Fitting a helical minibinder to a Roizmanbacteria protein

A surface that mixes exposed leucines and isoleucines with arginine and lysine poses an awkward chemical problem: a partner has to cover the hydrocarbon while leaving the charges paired or solvated. The site here was such a surface, formed by helices, loops and strands of the pyridoxamine 5'-phosphate oxidase N-terminal domain-containing protein from Candidatus Roizmanbacteria.

Target sequence: MKNTKQRLLEYLKGLKFMSVATHDKHLWTAWVYYVIDDDFNLYFVSQPDTDHCKSILKNGEIACAIADSHQNVTDKKVGIQLYGTASQLTDLQQLRWMLNLWNKVNPGIDKIINLKNIQKKIIKSRVFKVVPQKIKWFNEELYKEKEFEVFHF

Starting minibinder, 94 residues: NEEQKEKDKKKAKKIDDLFEKFYEEMLKEFKEKGDEEAIEDLVLAGMLFIQSLEDFEVGAISFEQFKRDTLEILRQFAKNYEIPKDLIEKIEKV

All structures and binding outcomes were computed, and none was measured. Each design was made from the best one so far, called the baseline. Replaced residues always belong to the binder, and the partners they touch belong to the target.

1. The first design combined Val43 to Ile and Leu44 to Ile in the binder's second helix. Val43 had rested against target Leu115, Ile118 and Gln119, and Leu44 against Leu95 and Arg96. Grafting the pair onto the baseline left its predicted grip about the same. Ile43 gave up Gln119, while Ile44 added Leu92 and Leu99. Similar hydrocarbons apparently traded contacts without net benefit, and the starting design remained the baseline.

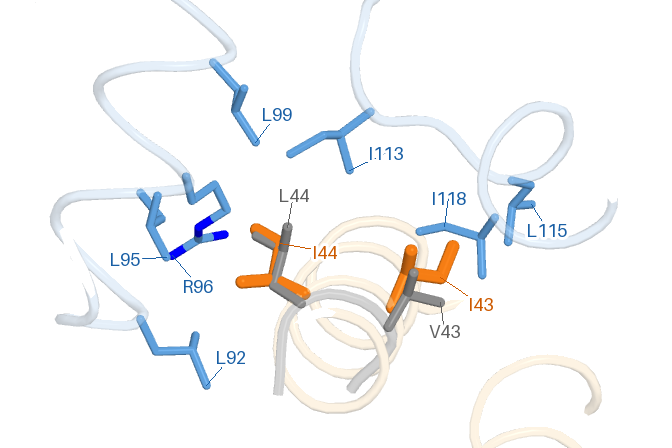
Val43 to Ile and Leu44 to Ile near Leu95, Arg96, Leu115 and Ile118, with old side chains gray, new ones orange and target residues blue. Dashes in these pictures mark polar contacts in a single prediction; the text goes by what most predictions agree on, which may be fewer bonds.

2. Gln51 to Ala shortened a second-helix residue that hydrogen-bonded to target Gln88 and the Ser125 backbone and leaned on Arg126. Compared with the baseline, this binder showed essentially no change in predicted affinity and was not kept. Ala51 still touched Arg126 and hydrogen-bonded to it through the backbone, suggesting that the glutamine amide was dispensable.

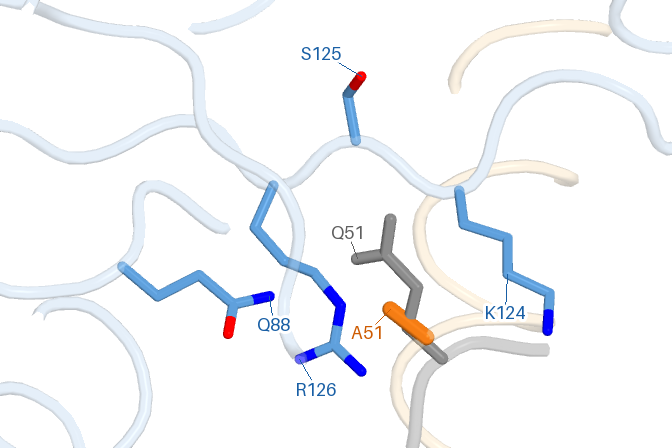
Gln51 to Ala beside target Gln88, Ser125 and Arg126.

3. Val43 to Thr put a hydroxyl near target Leu115, Ile118 and Gln119, while Leu48 to Val shortened a side chain lying against Thr90, Leu92 and Leu95. The computed effect on binding was neutral, so the baseline stood. Thr43 hydrogen-bonded to Gln119, and Val48 no longer reached Leu95. New polar contacts may have offset the lost packing.

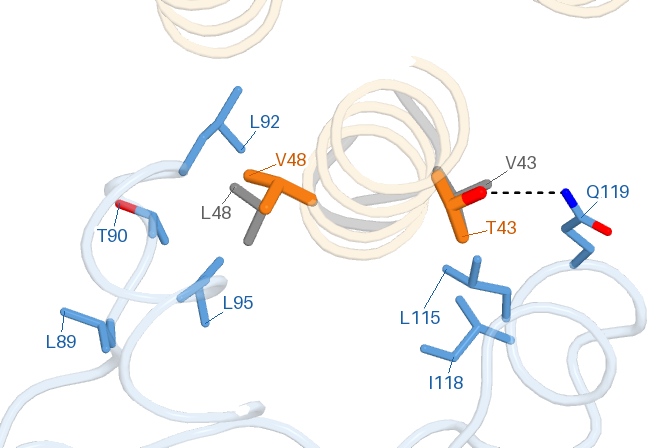
Val43 to Thr and Leu48 to Val with target Thr90, Leu92, Leu95 and Gln119.

4. Tyr23 to Arg, in the first helix, came with Leu48 to Ala. The tyrosine had only grazed target Gln119, whereas the leucine covered Thr90, Leu92 and Leu95. Predicted binding was greatly diminished, and the pair was dropped. No reliable complex emerged. Alanine may have left a hollow, or arginine may have been unwelcome near a basic surface, but the effects could not be separated.

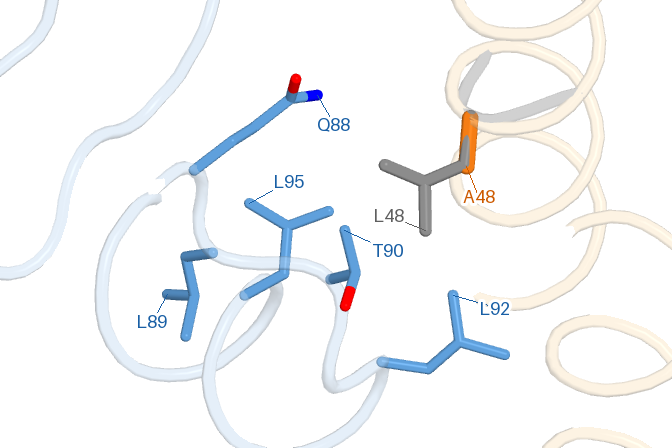
Leu48 to Ala, overlaid on the earlier pose, with target Thr90, Leu92 and Leu95.

5. Gln76 to Phe replaced a third-helix residue that hydrogen-bonded to the target backbone at Thr90 and Leu92 and lay against Asp91 and Leu92. This replacement sharply loosened the modelled grip and was discarded. The binder could not be placed with confidence. A phenyl ring cannot reproduce an amide's hydrogen bonds, which probably mattered against this exposed loop backbone.

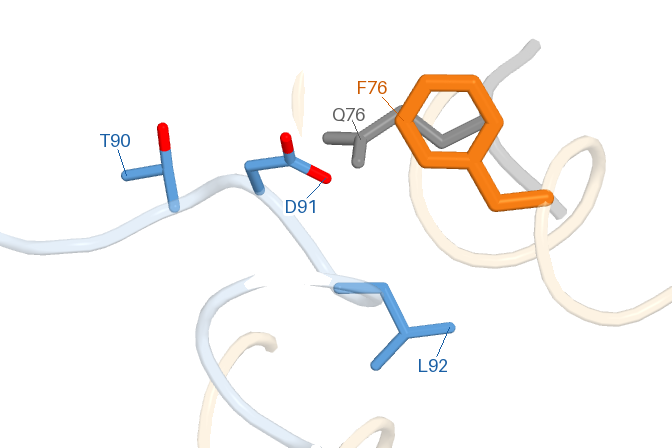
Gln76 to Phe beside target Thr90, Asp91 and Leu92.

6. Glu40 to Arg and Met47 to Tyr altered second-helix residues that touched target Leu115 and Ile118, respectively. Relative to the baseline, the design showed a large loss of predicted affinity and was set aside. Its pose was uncertain. Charge reversal near target Arg96 and burial of a tyrosine hydroxyl were both plausible costs.

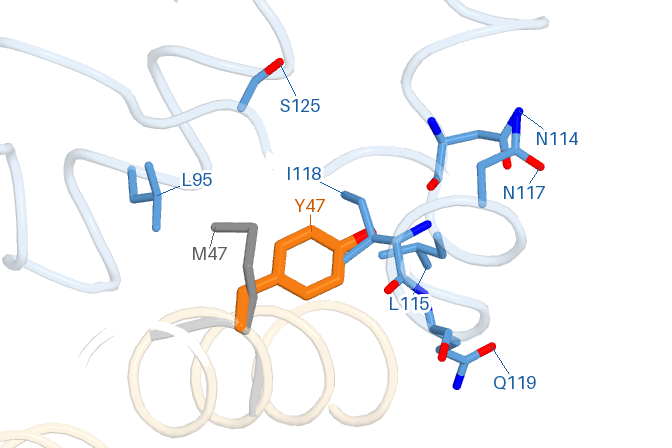
Met47 to Tyr, overlaid on the earlier pose, with target Leu95, Leu115 and Ile118.

7. Asp55 to Thr removed a second-helix carboxylate that formed a salt bridge with target Arg126. The prediction for binding was unfavorable, and aspartate stayed. There was no dependable structure to inspect, but leaving the arginine without this countercharge was the simplest explanation.

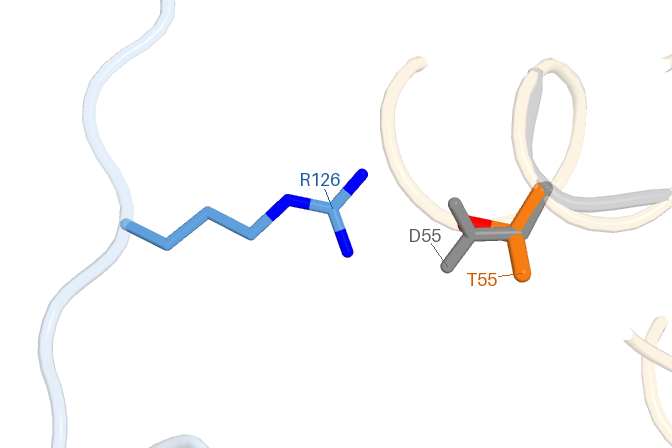
Asp55 to Thr, overlaid on the earlier pose, with target Arg126.

8. Asp55 to Asn turned the same partner of Arg126 into a neutral amide, and Glu72 to Thr changed a third-helix residue with no persistent target contact. Modelled binding fell steeply, and neither was retained. The complex was poorly defined. Loss of the salt bridge was again a suspect, although the replacement at 72 could have contributed.

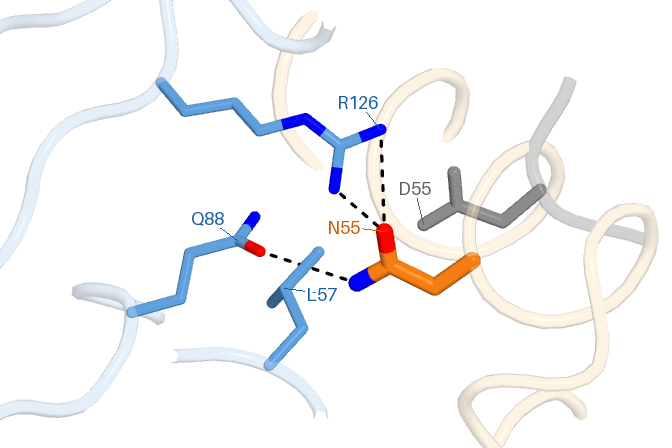
Asp55 to Asn near target Leu57, Gln88 and Arg126.

9. Leu48 to Ile changed the branching against target Thr90, Leu92 and Leu95, while Gln76 to Asp replaced the amide bonded to the Thr90 and Leu92 backbone. Together they greatly weakened the predicted grip and were rejected. No trustworthy pose was found. Aspartate is shorter than glutamine and lacks its hydrogen-bond donor, but the isoleucine might also have fitted poorly.

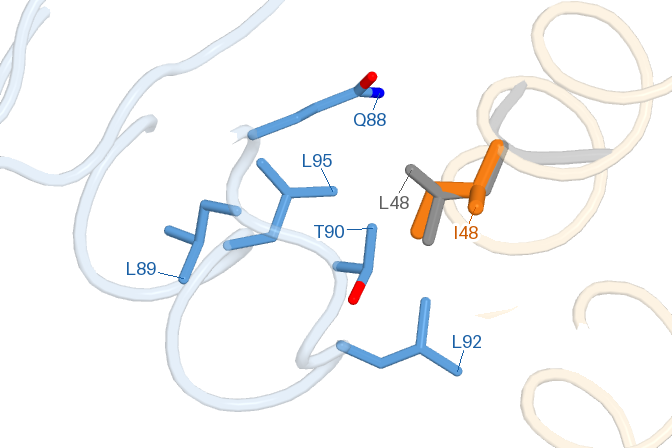
Leu48 to Ile, overlaid on the earlier pose, with target Thr90, Leu92 and Leu95.

10. Lys7 to Ile, at a first-helix position without lasting target contact, accompanied Asp55 to Asn at the Arg126 salt bridge. This binder had lower predicted affinity than the baseline and was not kept. Asn55 hydrogen-bonded to Gln88 and Arg126, while Ile7 stayed off the interface. Neutral hydrogen bonds seemed a poor substitute for the charge pair, though asparagine was not tested alone.

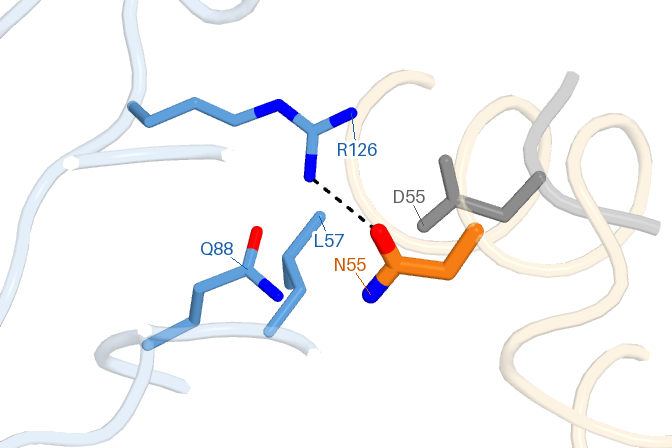
Asp55 to Asn with target Leu57, Gln88 and Arg126.

11. Asp55 to Glu preserved the charge facing target Arg126 and added a methylene. The computed effect was strongly unfavorable, so aspartate was retained. No convincing bound arrangement emerged. Charge alone was apparently insufficient, and the reach of the carboxylate probably mattered too.

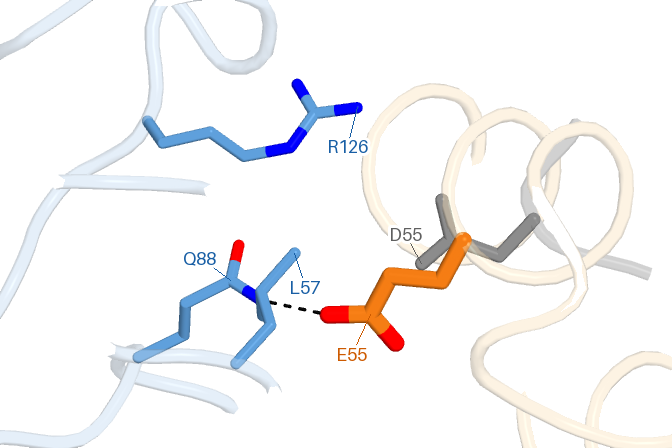
Asp55 to Glu near target Leu57, Gln88 and Arg126.

12. Asp41 to Glu made the same extension in a second-helix residue salt-bridged to target Arg96. Predicted binding was roughly preserved, and the starting design remained the baseline. Glu41 lost the bridge and lay against Leu92 instead. This charge pair therefore looked expendable, perhaps because binder Glu37 also engaged Arg96.

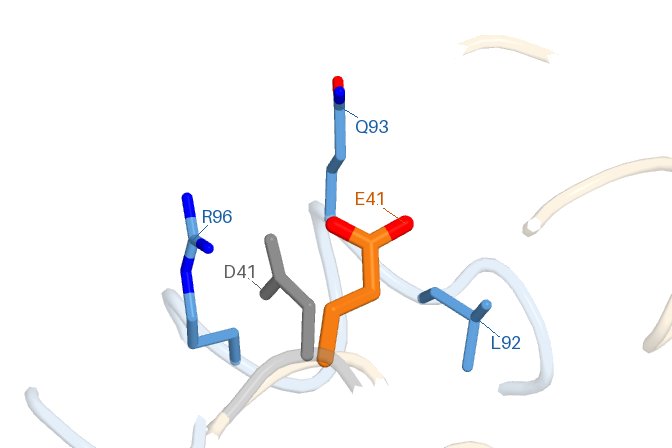
Asp41 to Glu beside target Leu92, Gln93 and Arg96.

13. Tyr23 to Phe removed the hydroxyl from the first-helix ring that brushed target Gln119. The replacement improved the predicted grip and gave a new baseline. Phe23 settled against Leu115 and Ile118. Binder Leu27 also reached Leu115, and Asp16 and Glu20 formed salt bridges with target Lys121, while Val43 left Gln119. Without its hydroxyl, the ring probably suited the hydrophobic patch better and let the first helix engage.

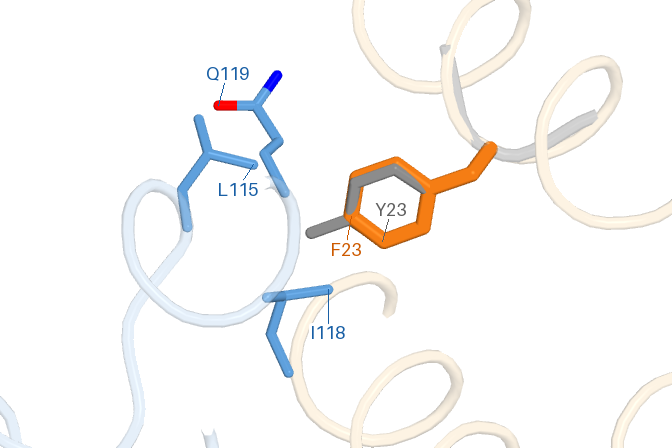
Tyr23 to Phe, with the old binder overlaid on the new pose, near target Leu115, Ile118 and Gln119.

14. Gln51 to Ala was tried on the Phe23 baseline, again removing the amide bonded to target Gln88 and the Ser125 backbone. Computed affinity was about the same, and the replacement was not adopted. Ala51 kept contact with Arg126. The glutamine's hydrogen bonds may have done little more than repay the cost of taking it out of water.

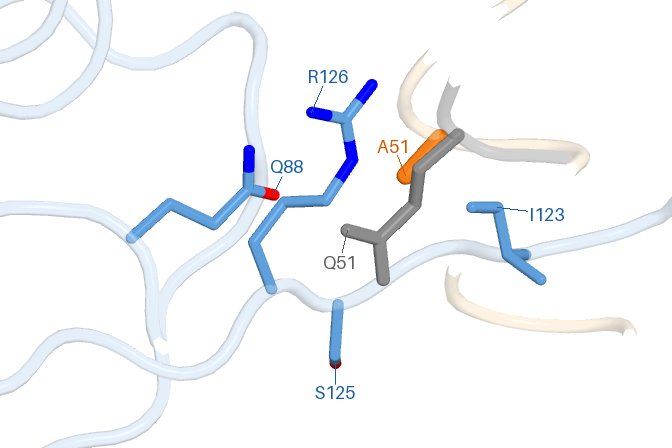
Gln51 to Ala with target Gln88, Ile123, Ser125 and Arg126.

15. Gln51 to Met exchanged that amide for a thioether, and Leu53 to Glu put a charge on a second-helix position that scarcely met target Lys121. The predicted effect was unfavorable, and both were dropped. Met51 lay against Gln88 and Arg126, and Glu53 formed a salt bridge with Lys121. These contacts did not readily explain the loss; removing leucine may have disturbed the binder's own packing.

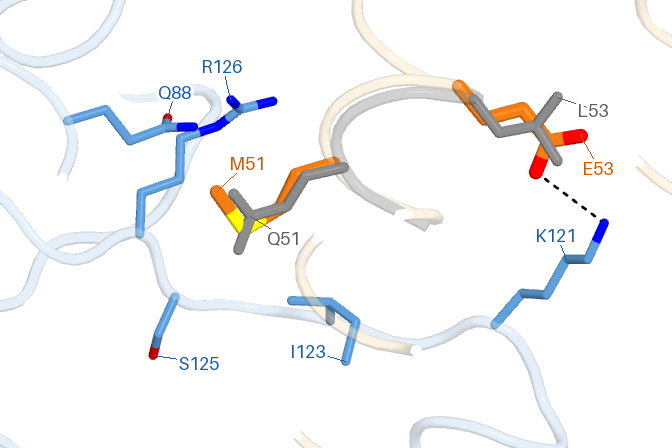
Gln51 to Met and Leu53 to Glu near target Gln88, Lys121 and Arg126.

16. Asp41 to Met removed a salt bridge to target Arg96, and Phe77 to Leu changed a third-helix residue in marginal contact with Leu92. Predicted binding was enhanced, and both joined Phe23 in the baseline. Met41 stretched across Leu92, Gln93 and Arg96, while Leu77 fitted against Leu92. Better nonpolar coverage of that leucine was the likely reason, though neither replacement was tested separately.

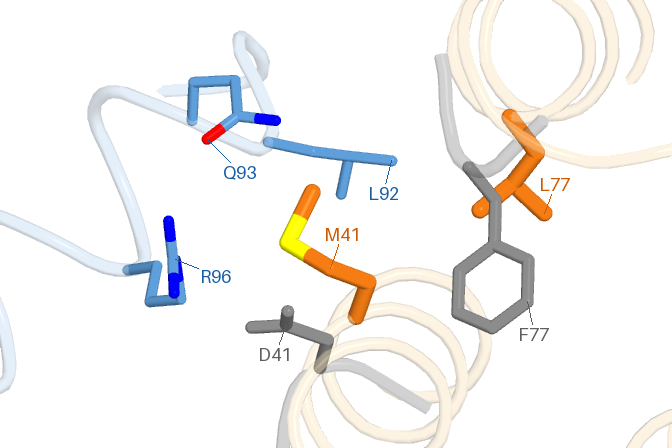
Asp41 to Met and Phe77 to Leu around target Leu92, Gln93 and Arg96.

17. Met47 to Phe was combined with Gln51 to Ala. In this baseline the methionine touched target Leu95, Ile113 and Ile123, and the glutamine still bonded to Gln88 and the Ser125 backbone. Adding the pair tightened the modelled grip, and both were carried forward. Phe47 kept the methionine's partners and added Ser125 and Val127. Ala51 made a backbone hydrogen bond to Arg126, which also gained a salt bridge from binder Glu54. Alanine alone had been neutral in earlier baselines, so fuller packing by the ring was a plausible explanation, but it may have needed the smaller neighbour.

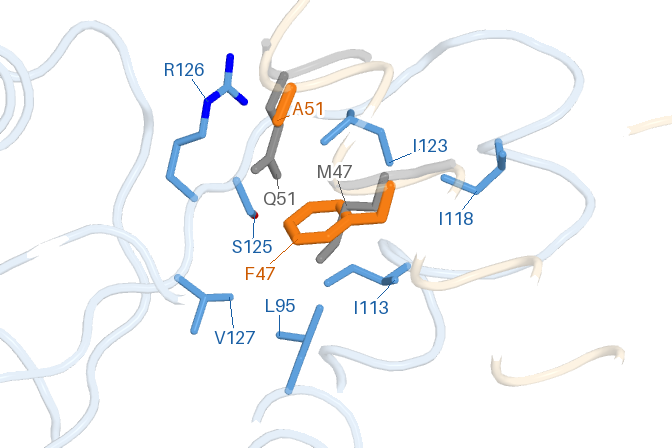
Met47 to Phe and Gln51 to Ala among target Leu95, Ile113, Ile123, Arg126 and Val127.

18. Glu54 to Lys reversed the charge in that new bridge to target Arg126, alongside Glu72 to Ser at a position with no regular target contact. Predicted affinity hardly differed from the baseline, which was retained. Lys54 rested on Ile123, Ser72 stayed out of contact, and Phe47 exchanged Leu95 and Ser125 for Ile118. The bridge from position 54 appeared dispensable, possibly because the packing adjusted.

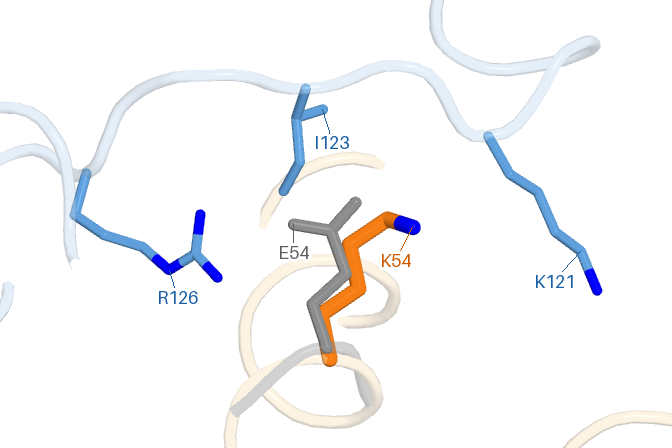
Glu54 to Lys near target Lys121, Ile123 and Arg126.

The best binder overall was design 17, carrying Tyr23 to Phe, Asp41 to Met, Met47 to Phe, Gln51 to Ala and Phe77 to Leu. It was predicted to bind far better than the starting design, with a confidently modelled interface.

Final sequence: NEEQKEKDKKKAKKIDDLFEKFFEEMLKEFKEKGDEEAIEMLVLAGFLFIASLEDFEVGAISFEQFKRDTLEILRQLAKNYEIPKDLIEKIEKV

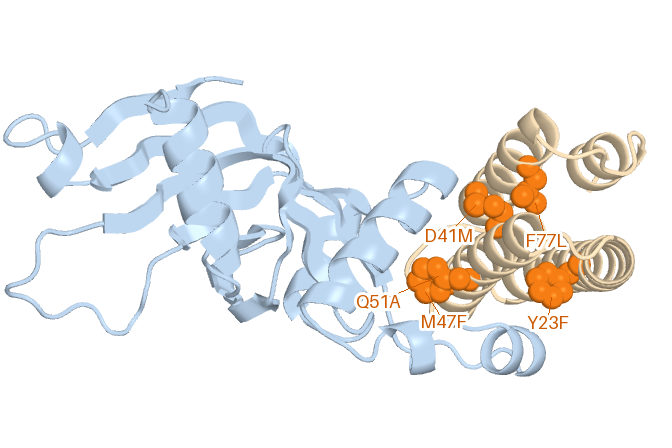
The whole final complex, with the target pale blue, the binder pale orange and side chains that differ from the start as orange spheres.

Taken together, the predictions favored broad nonpolar coverage, centred on the binder's second helix and supported by the other two. Phe23, Leu27 and Val43 gathered around target Leu115. Phe47 reached Leu95, Ile113, Ile123 and Val127, with Ile50 against Ile118 and a small alanine nearby at 51. Met41, Leu44, Ala45, Leu48 and Leu77 covered the target helix bearing Leu92 and Leu95. Among the retained replacements, only Phe23 showed a predicted benefit on its own; the others were favored as pairs.

Around this packing, the predictions favored a short carboxylate at binder position 55 for target Arg126 and a glutamine amide at 76 for the Thr90 and Leu92 backbone. Acidic residues at 16 and 20 met target Lys121, and those at 37 and 40 met Arg96, whereas the polar side-chain contacts from 41, 51 and 54 appeared optional. The models argued against neutralizing or lengthening Asp55, putting a ring in place of Gln76, or keeping a hydroxyl on the ring at 23. With less certainty, since they came in pairs, they also disfavored Arg23 with Ala48, Arg40 with Tyr47, Ile48 with Asp76, and Met51 with Glu53.